The target is the uncharacterized protein Mb0899c from Mycobacterium bovis.

Target sequence: WLLVRGHGPQQPEISAYSHGHLTRVGPYLYCNVVDLDDCQTPQAQGELPVSERYPVQLSVPEVISRAPWRLLQVYQDPANTTSTLFRPDTRLAVTIPTVDPQRGRLTGIVVQLLTLVVDHSGELRDVPHAEWSVRLIF

Starting minibinder sequence: GGFVMPLIIYDGDRVLTATIFVEAYIRDGEEKISIMMIFYDEDGNVIGVMYRPEDEDIVERDFESDDDRRVLYRVFRMVFRRILDWYRNASQ

All structures and binding outcomes here are computer predictions, not measurements.

## Trial 1: Position 6

With leucine in place of Pro6, the binder is predicted to grip the target worse than the starting design. In the binder's first strand, proline rests against the target's Val33 and Thr115 and makes a backbone hydrogen bond to Thr115. Leucine keeps Val33 and the backbone pairing with target Leu116 but lets go of Thr115, which may explain the loss. The starting design remains the running best.

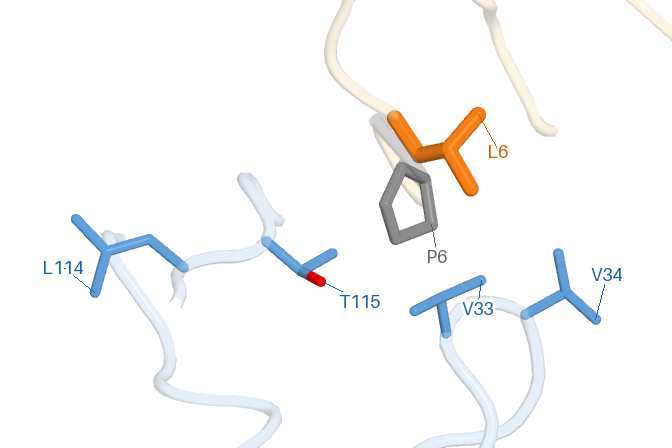
Leucine (orange) in place of Pro6 (gray), with target residues Val33, Val34, Leu114 and Thr115 in blue. The close-ups each come from a single predicted structure, whose polar contacts are dashed; the text counts only contacts that most of the models share.

## Trial 2: Positions 3 and 10

In the variant with isoleucine in place of Phe3 and glutamine in place of Tyr10, the predicted interaction is weakened. Both sit in the first strand. Phenylalanine lies against the target's Arg66, Ala67, Pro68 and Pro88, whereas isoleucine finds no lasting partner. Glutamine gains a hydrogen bond to the backbone of target His120 but gives up tyrosine's contact with target Val117. Losing either aromatic ring could be responsible, and both changes are dropped.

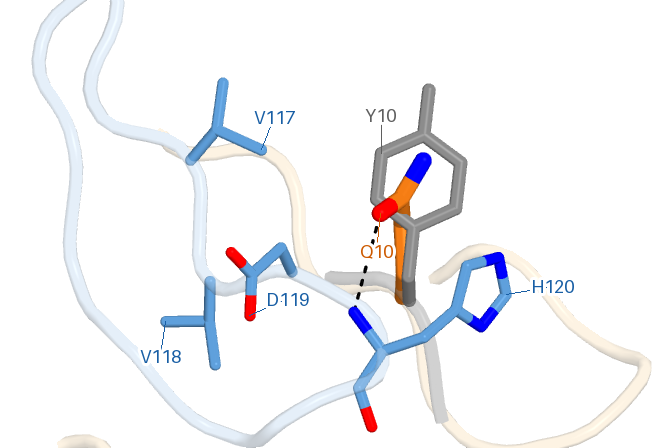
Glutamine in place of Tyr10, beside target Val117, Val118, Asp119 and His120.

## Trial 3: Positions 6 and 78

With histidine in place of Pro6 and arginine in place of Met78, the modelled complex seems slightly more tightly bound. Histidine trades target Thr115 for Val34, so its ring now covers both Val33 and Val34. On the binder's helix, arginine swaps methionine's contact with target Val118 for a hydrogen bond to the backbone of target Gly122. This trial cannot divide the credit, and both changes enter the running best.

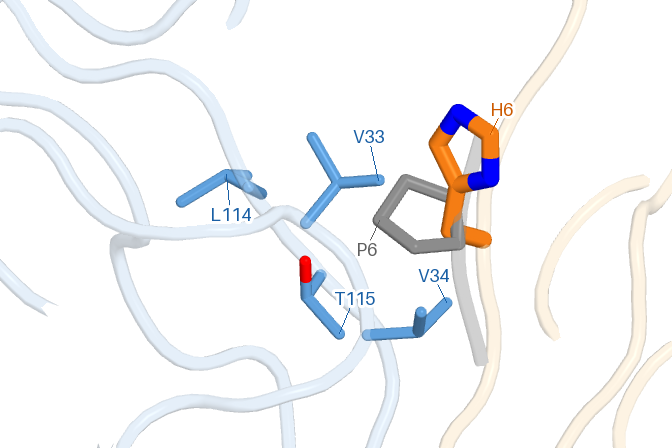
Histidine in place of Pro6, near target Val33, Val34, Leu114 and Thr115.

## Trial 4: Position 3

With tryptophan in place of Phe3, the binder's predicted grip is about the same as that of the running best. Either ring sits against the target's Pro68 and Pro88. Aromatic faces stack well on proline, and the larger ring reaches no new partner, so phenylalanine appears sufficient. Phe3 stays.

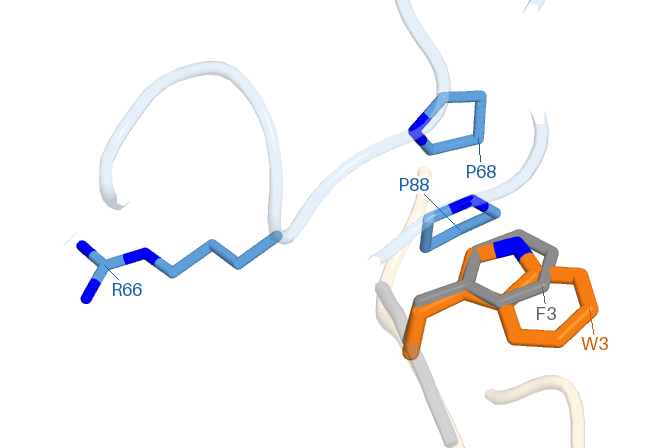
Tryptophan in place of Phe3, with target Arg66, Pro68 and Pro88.

## Trial 5: Position 87

In the variant with glutamine in place of Tyr87, the computed interaction is preserved. Late in the binder's helix, tyrosine leans on the target's Arg87 and hydrogen-bonds to it through the backbone. Glutamine loses the packing but keeps the bond, which suggests that the ring contributes little. The change is not kept.

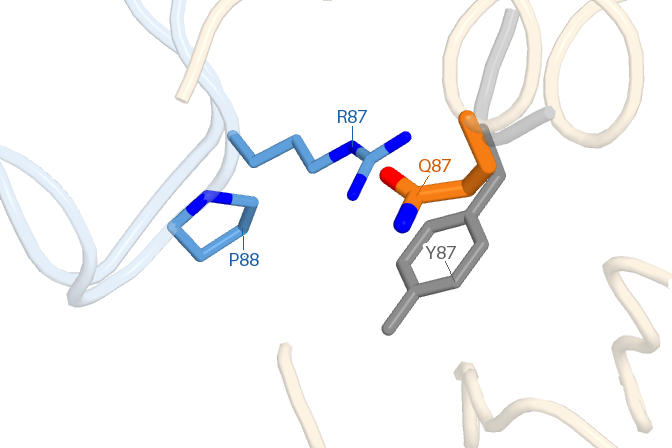
Glutamine in place of the binder's Tyr87, beside target Arg87 and Pro88.

## Trial 6: Positions 90 and 92

With glutamate in place of Ala90 and aspartate in place of Gln92, the modelled complex seems just as tightly bound. Both positions, in the binder's tail, lose touch with target Arg87, and the aspartate lands near the like charge of target Asp126. The binder's Ser91 also loses its backbone bonds to the target. These contacts would suggest a penalty, so they do not explain the result. Neither change is kept.

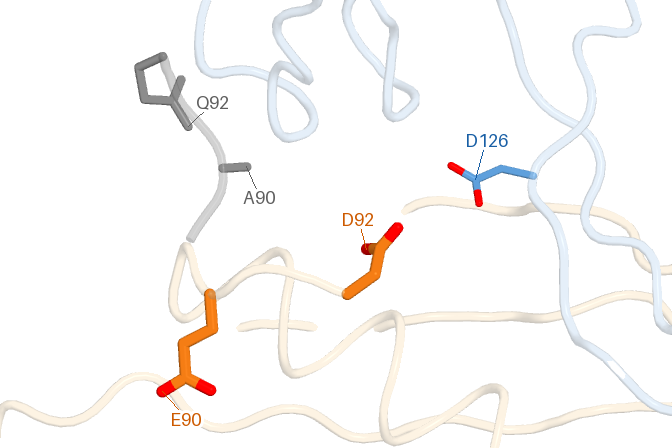
Aspartate in place of Gln92 and glutamate in place of Ala90, with target Asp126 and the old binder laid onto the new pose.

## Trial 7: Positions 7 and 36

With alanine in place of Leu7 and leucine in place of Met36, the binder is expected to grip about as well as before. Leu7, in the first strand, touches the target's Leu116 and Val117, while the shorter alanine reaches only Leu116. Position 36, in the third strand, has no consistent target contact either way. A large side chain at position 7 seems dispensable, and the running best is unchanged.

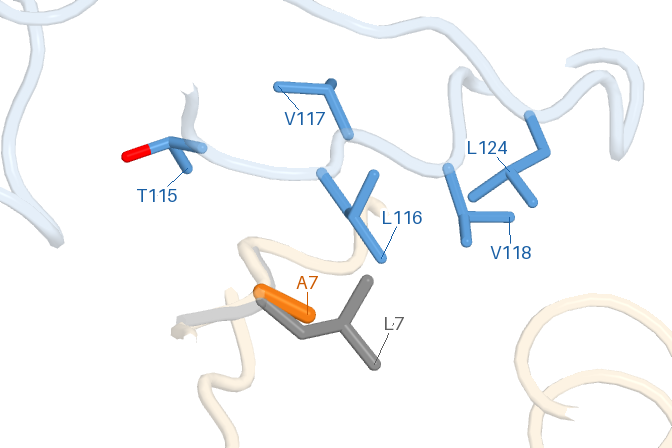
Alanine in place of Leu7, alongside target Thr115 to Val118 and Leu124.

## Trial 8: Positions 6 and 87

In the variant with tyrosine in place of His6 and leucine in place of Tyr87, the predicted interaction is preserved. Tyrosine covers the target's Val33 and Val34 as histidine does, so one flat ring may stand in for another. Leucine still rests on target Arg87, though without the backbone hydrogen bond. Neither change is carried forward.

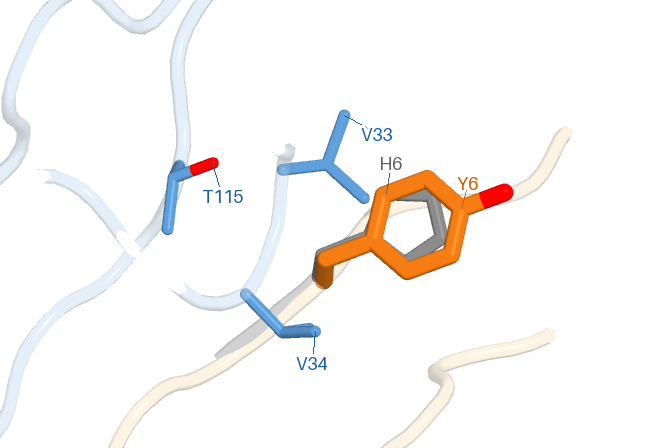
Tyrosine in place of His6, with target Val33, Val34 and Thr115.

## Trial 9: Positions 6 and 90

With tyrosine in place of His6 and proline in place of Ala90, the computed complex seems no more or less tightly bound. Tyrosine again reproduces histidine's contacts. In the tail, proline only grazes target Arg87, where alanine sits against it, hinting that this contact matters little. The running best stands.

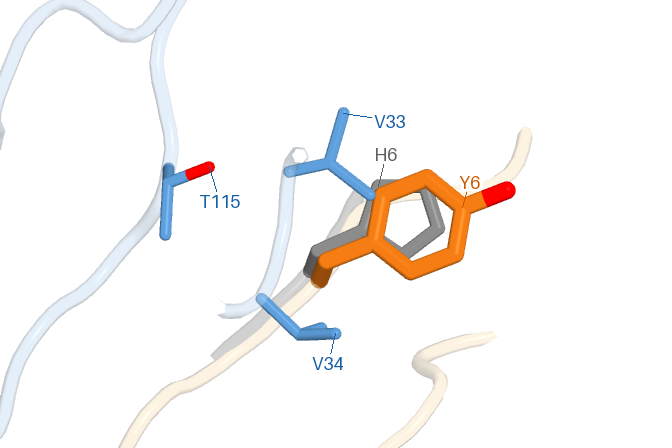
Tyrosine in place of His6, next to target Val33, Val34 and Thr115.

## Trial 10: Position 86

With glutamine in place of Trp86, the binder is predicted to grip the target slightly better. At this helix position, tryptophan in the running best touches only target Leu85. Glutamine keeps that contact and adds a hydrogen bond to target Asp126. An amide is a good donor for a carboxylate, so the new bond plausibly accounts for the small gain. Gln86 joins the running best.

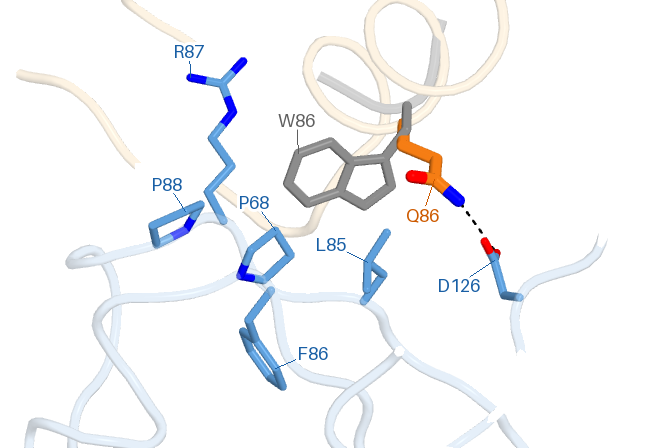
Glutamine in place of Trp86, among target residues including Pro68, Leu85 and Asp126.

## Trial 11: Positions 17 and 91

In the variant with arginine in place of Thr17 and asparagine in place of Ser91, the modelled interaction is weakened. Arginine, in the second strand, keeps threonine's contact with target Val34 and adds a hydrogen bond to its backbone. In the tail, asparagine retains the target's Leu85 and Phe86 and picks up Thr84 and Arg87. These gains do not explain the decline, although elsewhere the binder's Ile83 loses target Leu116. Both changes are dropped.

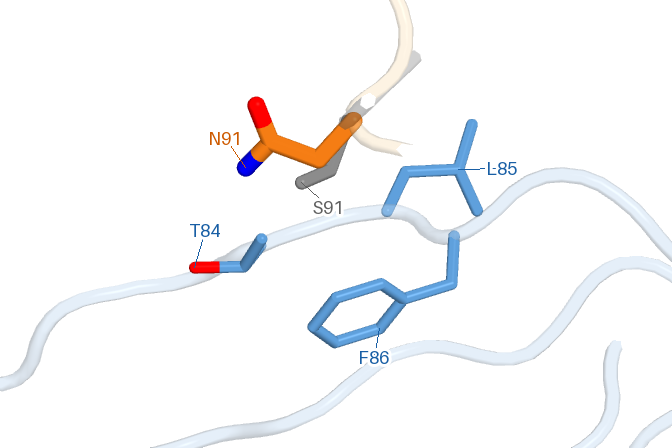
Asparagine in place of Ser91, beside target Thr84, Leu85 and Phe86.

## Trial 12: Positions 6 and 86

With tyrosine in place of His6 and tryptophan in place of Gln86, the predicted complex seems just as tightly bound. Tyrosine keeps the target's Val33 and Val34 and also reaches its Trp1. Tryptophan forfeits the hydrogen bond to target Asp126 but now spreads across the target's Leu85, Leu114, Leu116 and Asp126. The extra packing may offset the missing bond. The running best keeps His6 and Gln86.

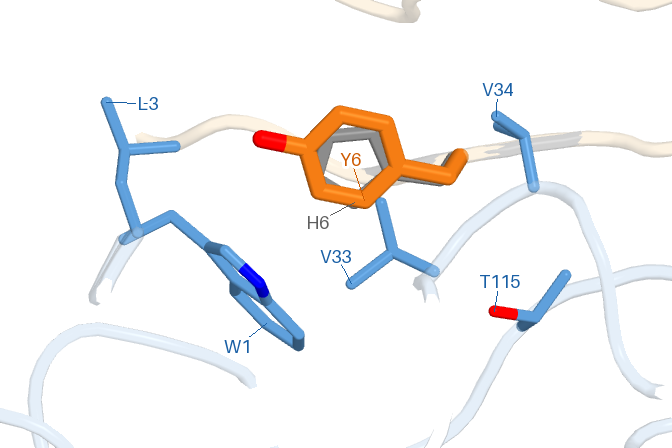
Tyrosine in place of His6, with target Trp1, Leu3, Val33, Val34 and Thr115.

## Trial 13: Positions 8 and 91

With arginine in place of both Ile8 and Ser91, the binder is predicted to grip far worse. Ile8, in the first strand, nestles among the target's Val34, Leu36 and Thr115. Arginine forms a salt bridge with target Asp37 but keeps only Leu36 of that largely nonpolar patch. In the tail, the other arginine comes close to the target's own Arg91. Lost packing, charge repulsion or both may be to blame, and neither change is kept.

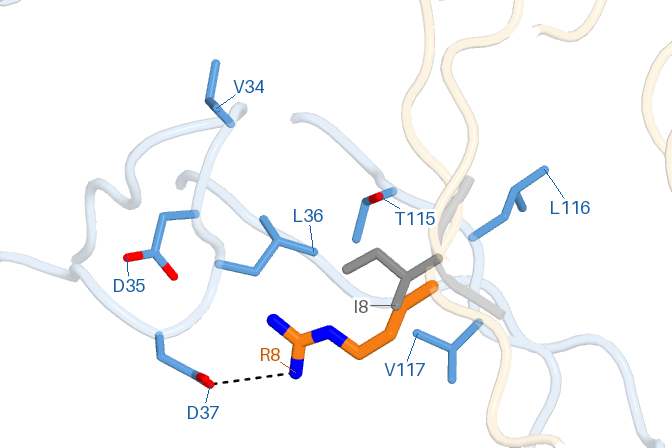
Arginine in place of Ile8, with target residues including Val34, Leu36, Asp37 and Thr115.

## Trial 14: Position 6

In the variant with proline in place of His6, the computed interaction is weakened. Restoring the starting residue brings contacts with the target's Leu3 and Thr115 but loses Val34. Because this change comes alone, it shows that the predictions prefer histidine here. Reaching target Val34 may be why, since histidine and tyrosine do so while proline and leucine do not. His6 stays.

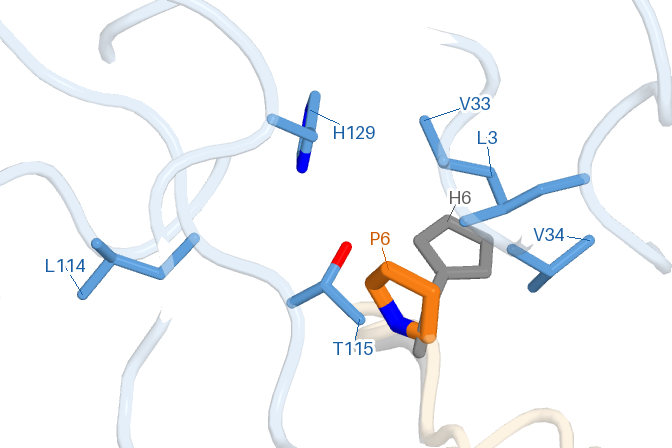
Proline in place of His6, with target residues including Leu3, Val33, Val34 and Thr115.

## Trial 15: Positions 24 and 87

With isoleucine in place of Ala24 and leucine in place of Tyr87, the modelled complex seems slightly more tightly bound. Isoleucine, in the second strand, just brushes target Arg87, while alanine has no regular partner on the target. Leucine keeps the backbone bond to that arginine but loses tyrosine's packing. Elsewhere, the binder's Val75 meets target Val118. The contacts offer no clear cause for the gain, and both changes enter the running best.

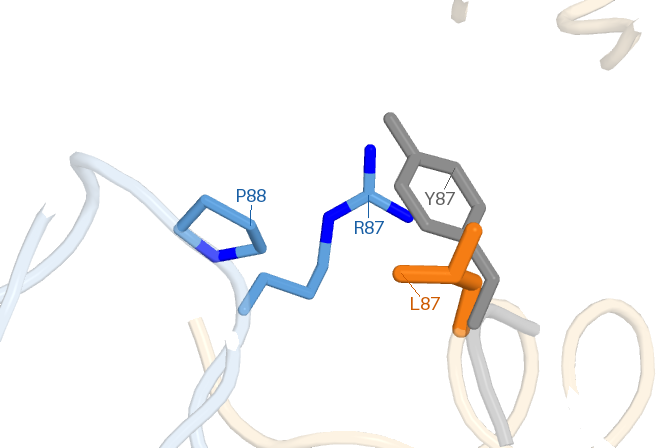
Leucine in place of the binder's Tyr87, near target Arg87 and Pro88.

## Trial 16: Positions 5 and 17

With tryptophan in place of Met5 and leucine in place of Thr17, the binder's expected grip is about the same. In the first strand, tryptophan keeps methionine's contacts with the target's Pro68 and Leu116 and adds Leu114. Leucine touches target Val34, as threonine does. Both sites appear to accept more nonpolar bulk without rewarding it, and neither change is kept.

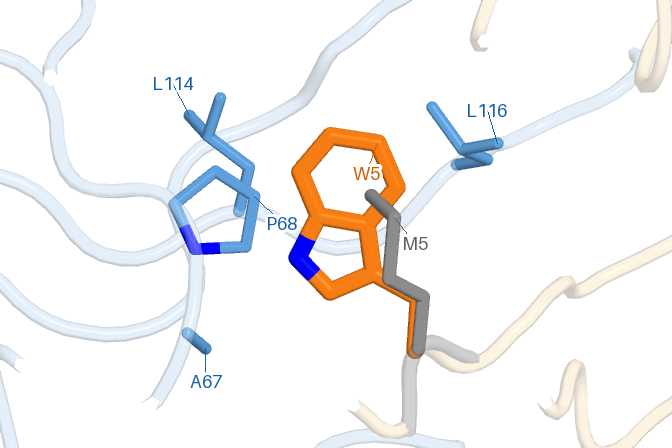
Tryptophan in place of Met5, with target Ala67, Pro68, Leu114 and Leu116.

## Trial 17: Positions 8 and 91

In the variant with tryptophan in place of Ile8 and leucine in place of Ser91, the predicted interaction is weakened. Tryptophan leaves target Thr115, reaches the target's Asp35 and Val117, and hydrogen-bonds to the backbone of its Val33. Meanwhile the binder's His6 and Thr17 both lose target Val34, so the big ring may be crowding its neighbors. Leucine keeps serine's contacts and adds target Thr84, but it could still share the blame. Both changes are dropped.

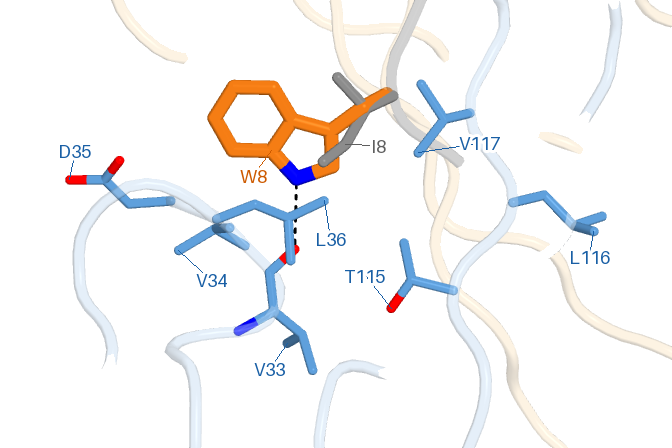
Tryptophan in place of Ile8, with target Val33 to Leu36 and Thr115 to Val117.

## Trial 18: Positions 51 and 82

With serine in place of Tyr51 and histidine in place of Arg82, the computed complex seems slightly more tightly bound. On the helix, arginine makes a salt bridge with target Asp126 and a hydrogen bond to the backbone of target Leu124. Histidine instead hydrogen-bonds to Asp126, still touches Leu124 and adds target Leu116. A compact polar ring may suit this mixed surface. Position 51, in the fourth strand, has no stable target contact either way, though an indirect effect is possible. Both changes join the running best.

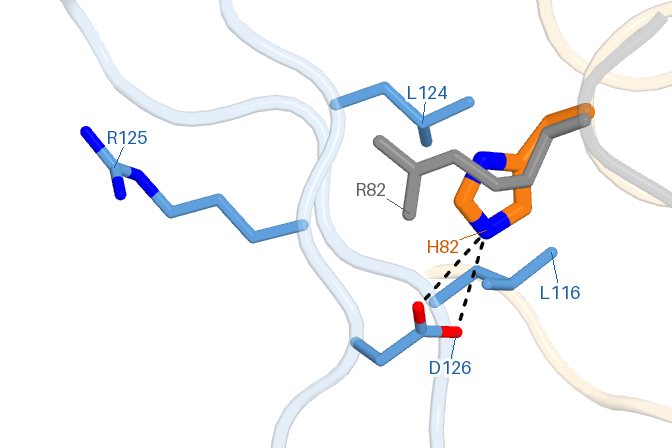
Histidine in place of Arg82, beside target Leu116, Leu124, Arg125 and Asp126.

## Trial 19: Positions 34 and 60

With alanine in place of both Ser34 and Glu60, the binder is predicted to grip about the same. These positions, in the third and fifth strands, do not engage the target before or after, which fits the result. A salt bridge appears between the binder's Arg78 and target Glu123, with no evident benefit. Neither change is kept.

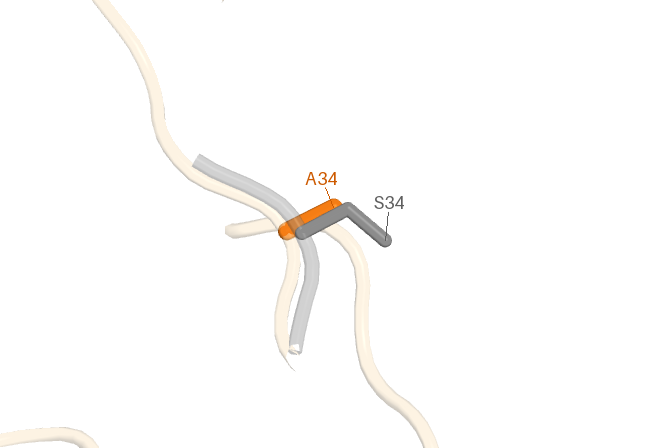
Alanine in place of Ser34, with no target residue close enough to be drawn.

## The overall best design

The best design is the one from trial 18, which carries His6, Ile24, Ser51, Arg78, His82, Gln86 and Leu87. Each accepted step is slight, yet the result is predicted, with a confidently modelled interface, to bind far better than the starting design.

Final sequence: GGFVMHLIIYDGDRVLTATIFVEIYIRDGEEKISIMMIFYDEDGNVIGVMSRPEDEDIVERDFESDDDRRVLYRVFRRVFRHILDQLRNASQ

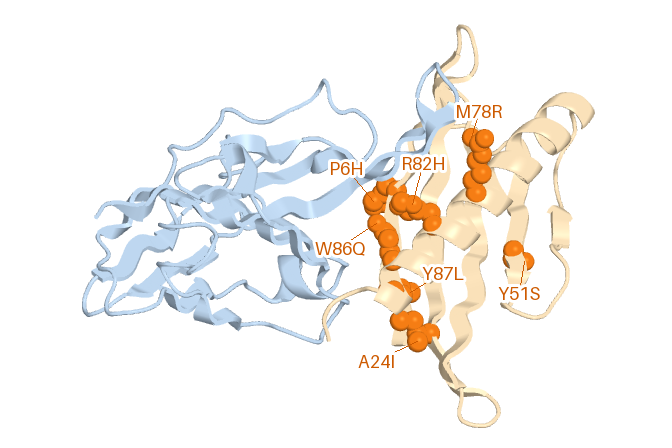
The whole final complex, with the target in pale blue, the binder in pale orange and the side chains that differ from the start as orange spheres.

## What this target wants from a binder

The predictions favor a binder strand that pairs with the backbone of the target's Leu116 and Val118 through positions 6, 8 and 10. At position 6 they prefer a flat ring that covers target Val33 and Val34, meaning histidine or, apparently, tyrosine. The best design has compact, nonpolar isoleucine at position 8 and aromatic rings at positions 3 and 10, which face the target's Pro68 and Pro88 and its Val117 to His120, respectively. Extra bulk at positions 3 and 5 brings no evident gain, and position 7 tolerates alanine.

Along the helix, the predictions lean toward side chains that can hydrogen-bond: Arg78 to the backbone of target Gly122, and His82 and Gln86 to target Asp126 while touching nearby leucines. Of these, only Gln86 is tested alone. Binder Val79 and Ile83 supply nonpolar packing, while positions 87, 90 and 92 are forgiving.

The predictions disfavor leucine or proline at position 6, and removing the rings at positions 3 and 10 together. Designs with arginine or tryptophan at position 8 also fare worse, as does every design that enlarges Ser91, whose backbone pairs with the target's Leu85 and Arg87. Those changes never come alone, so their separate costs are unknown, and the choice the predictions best support is to keep both Ile8 and Ser91.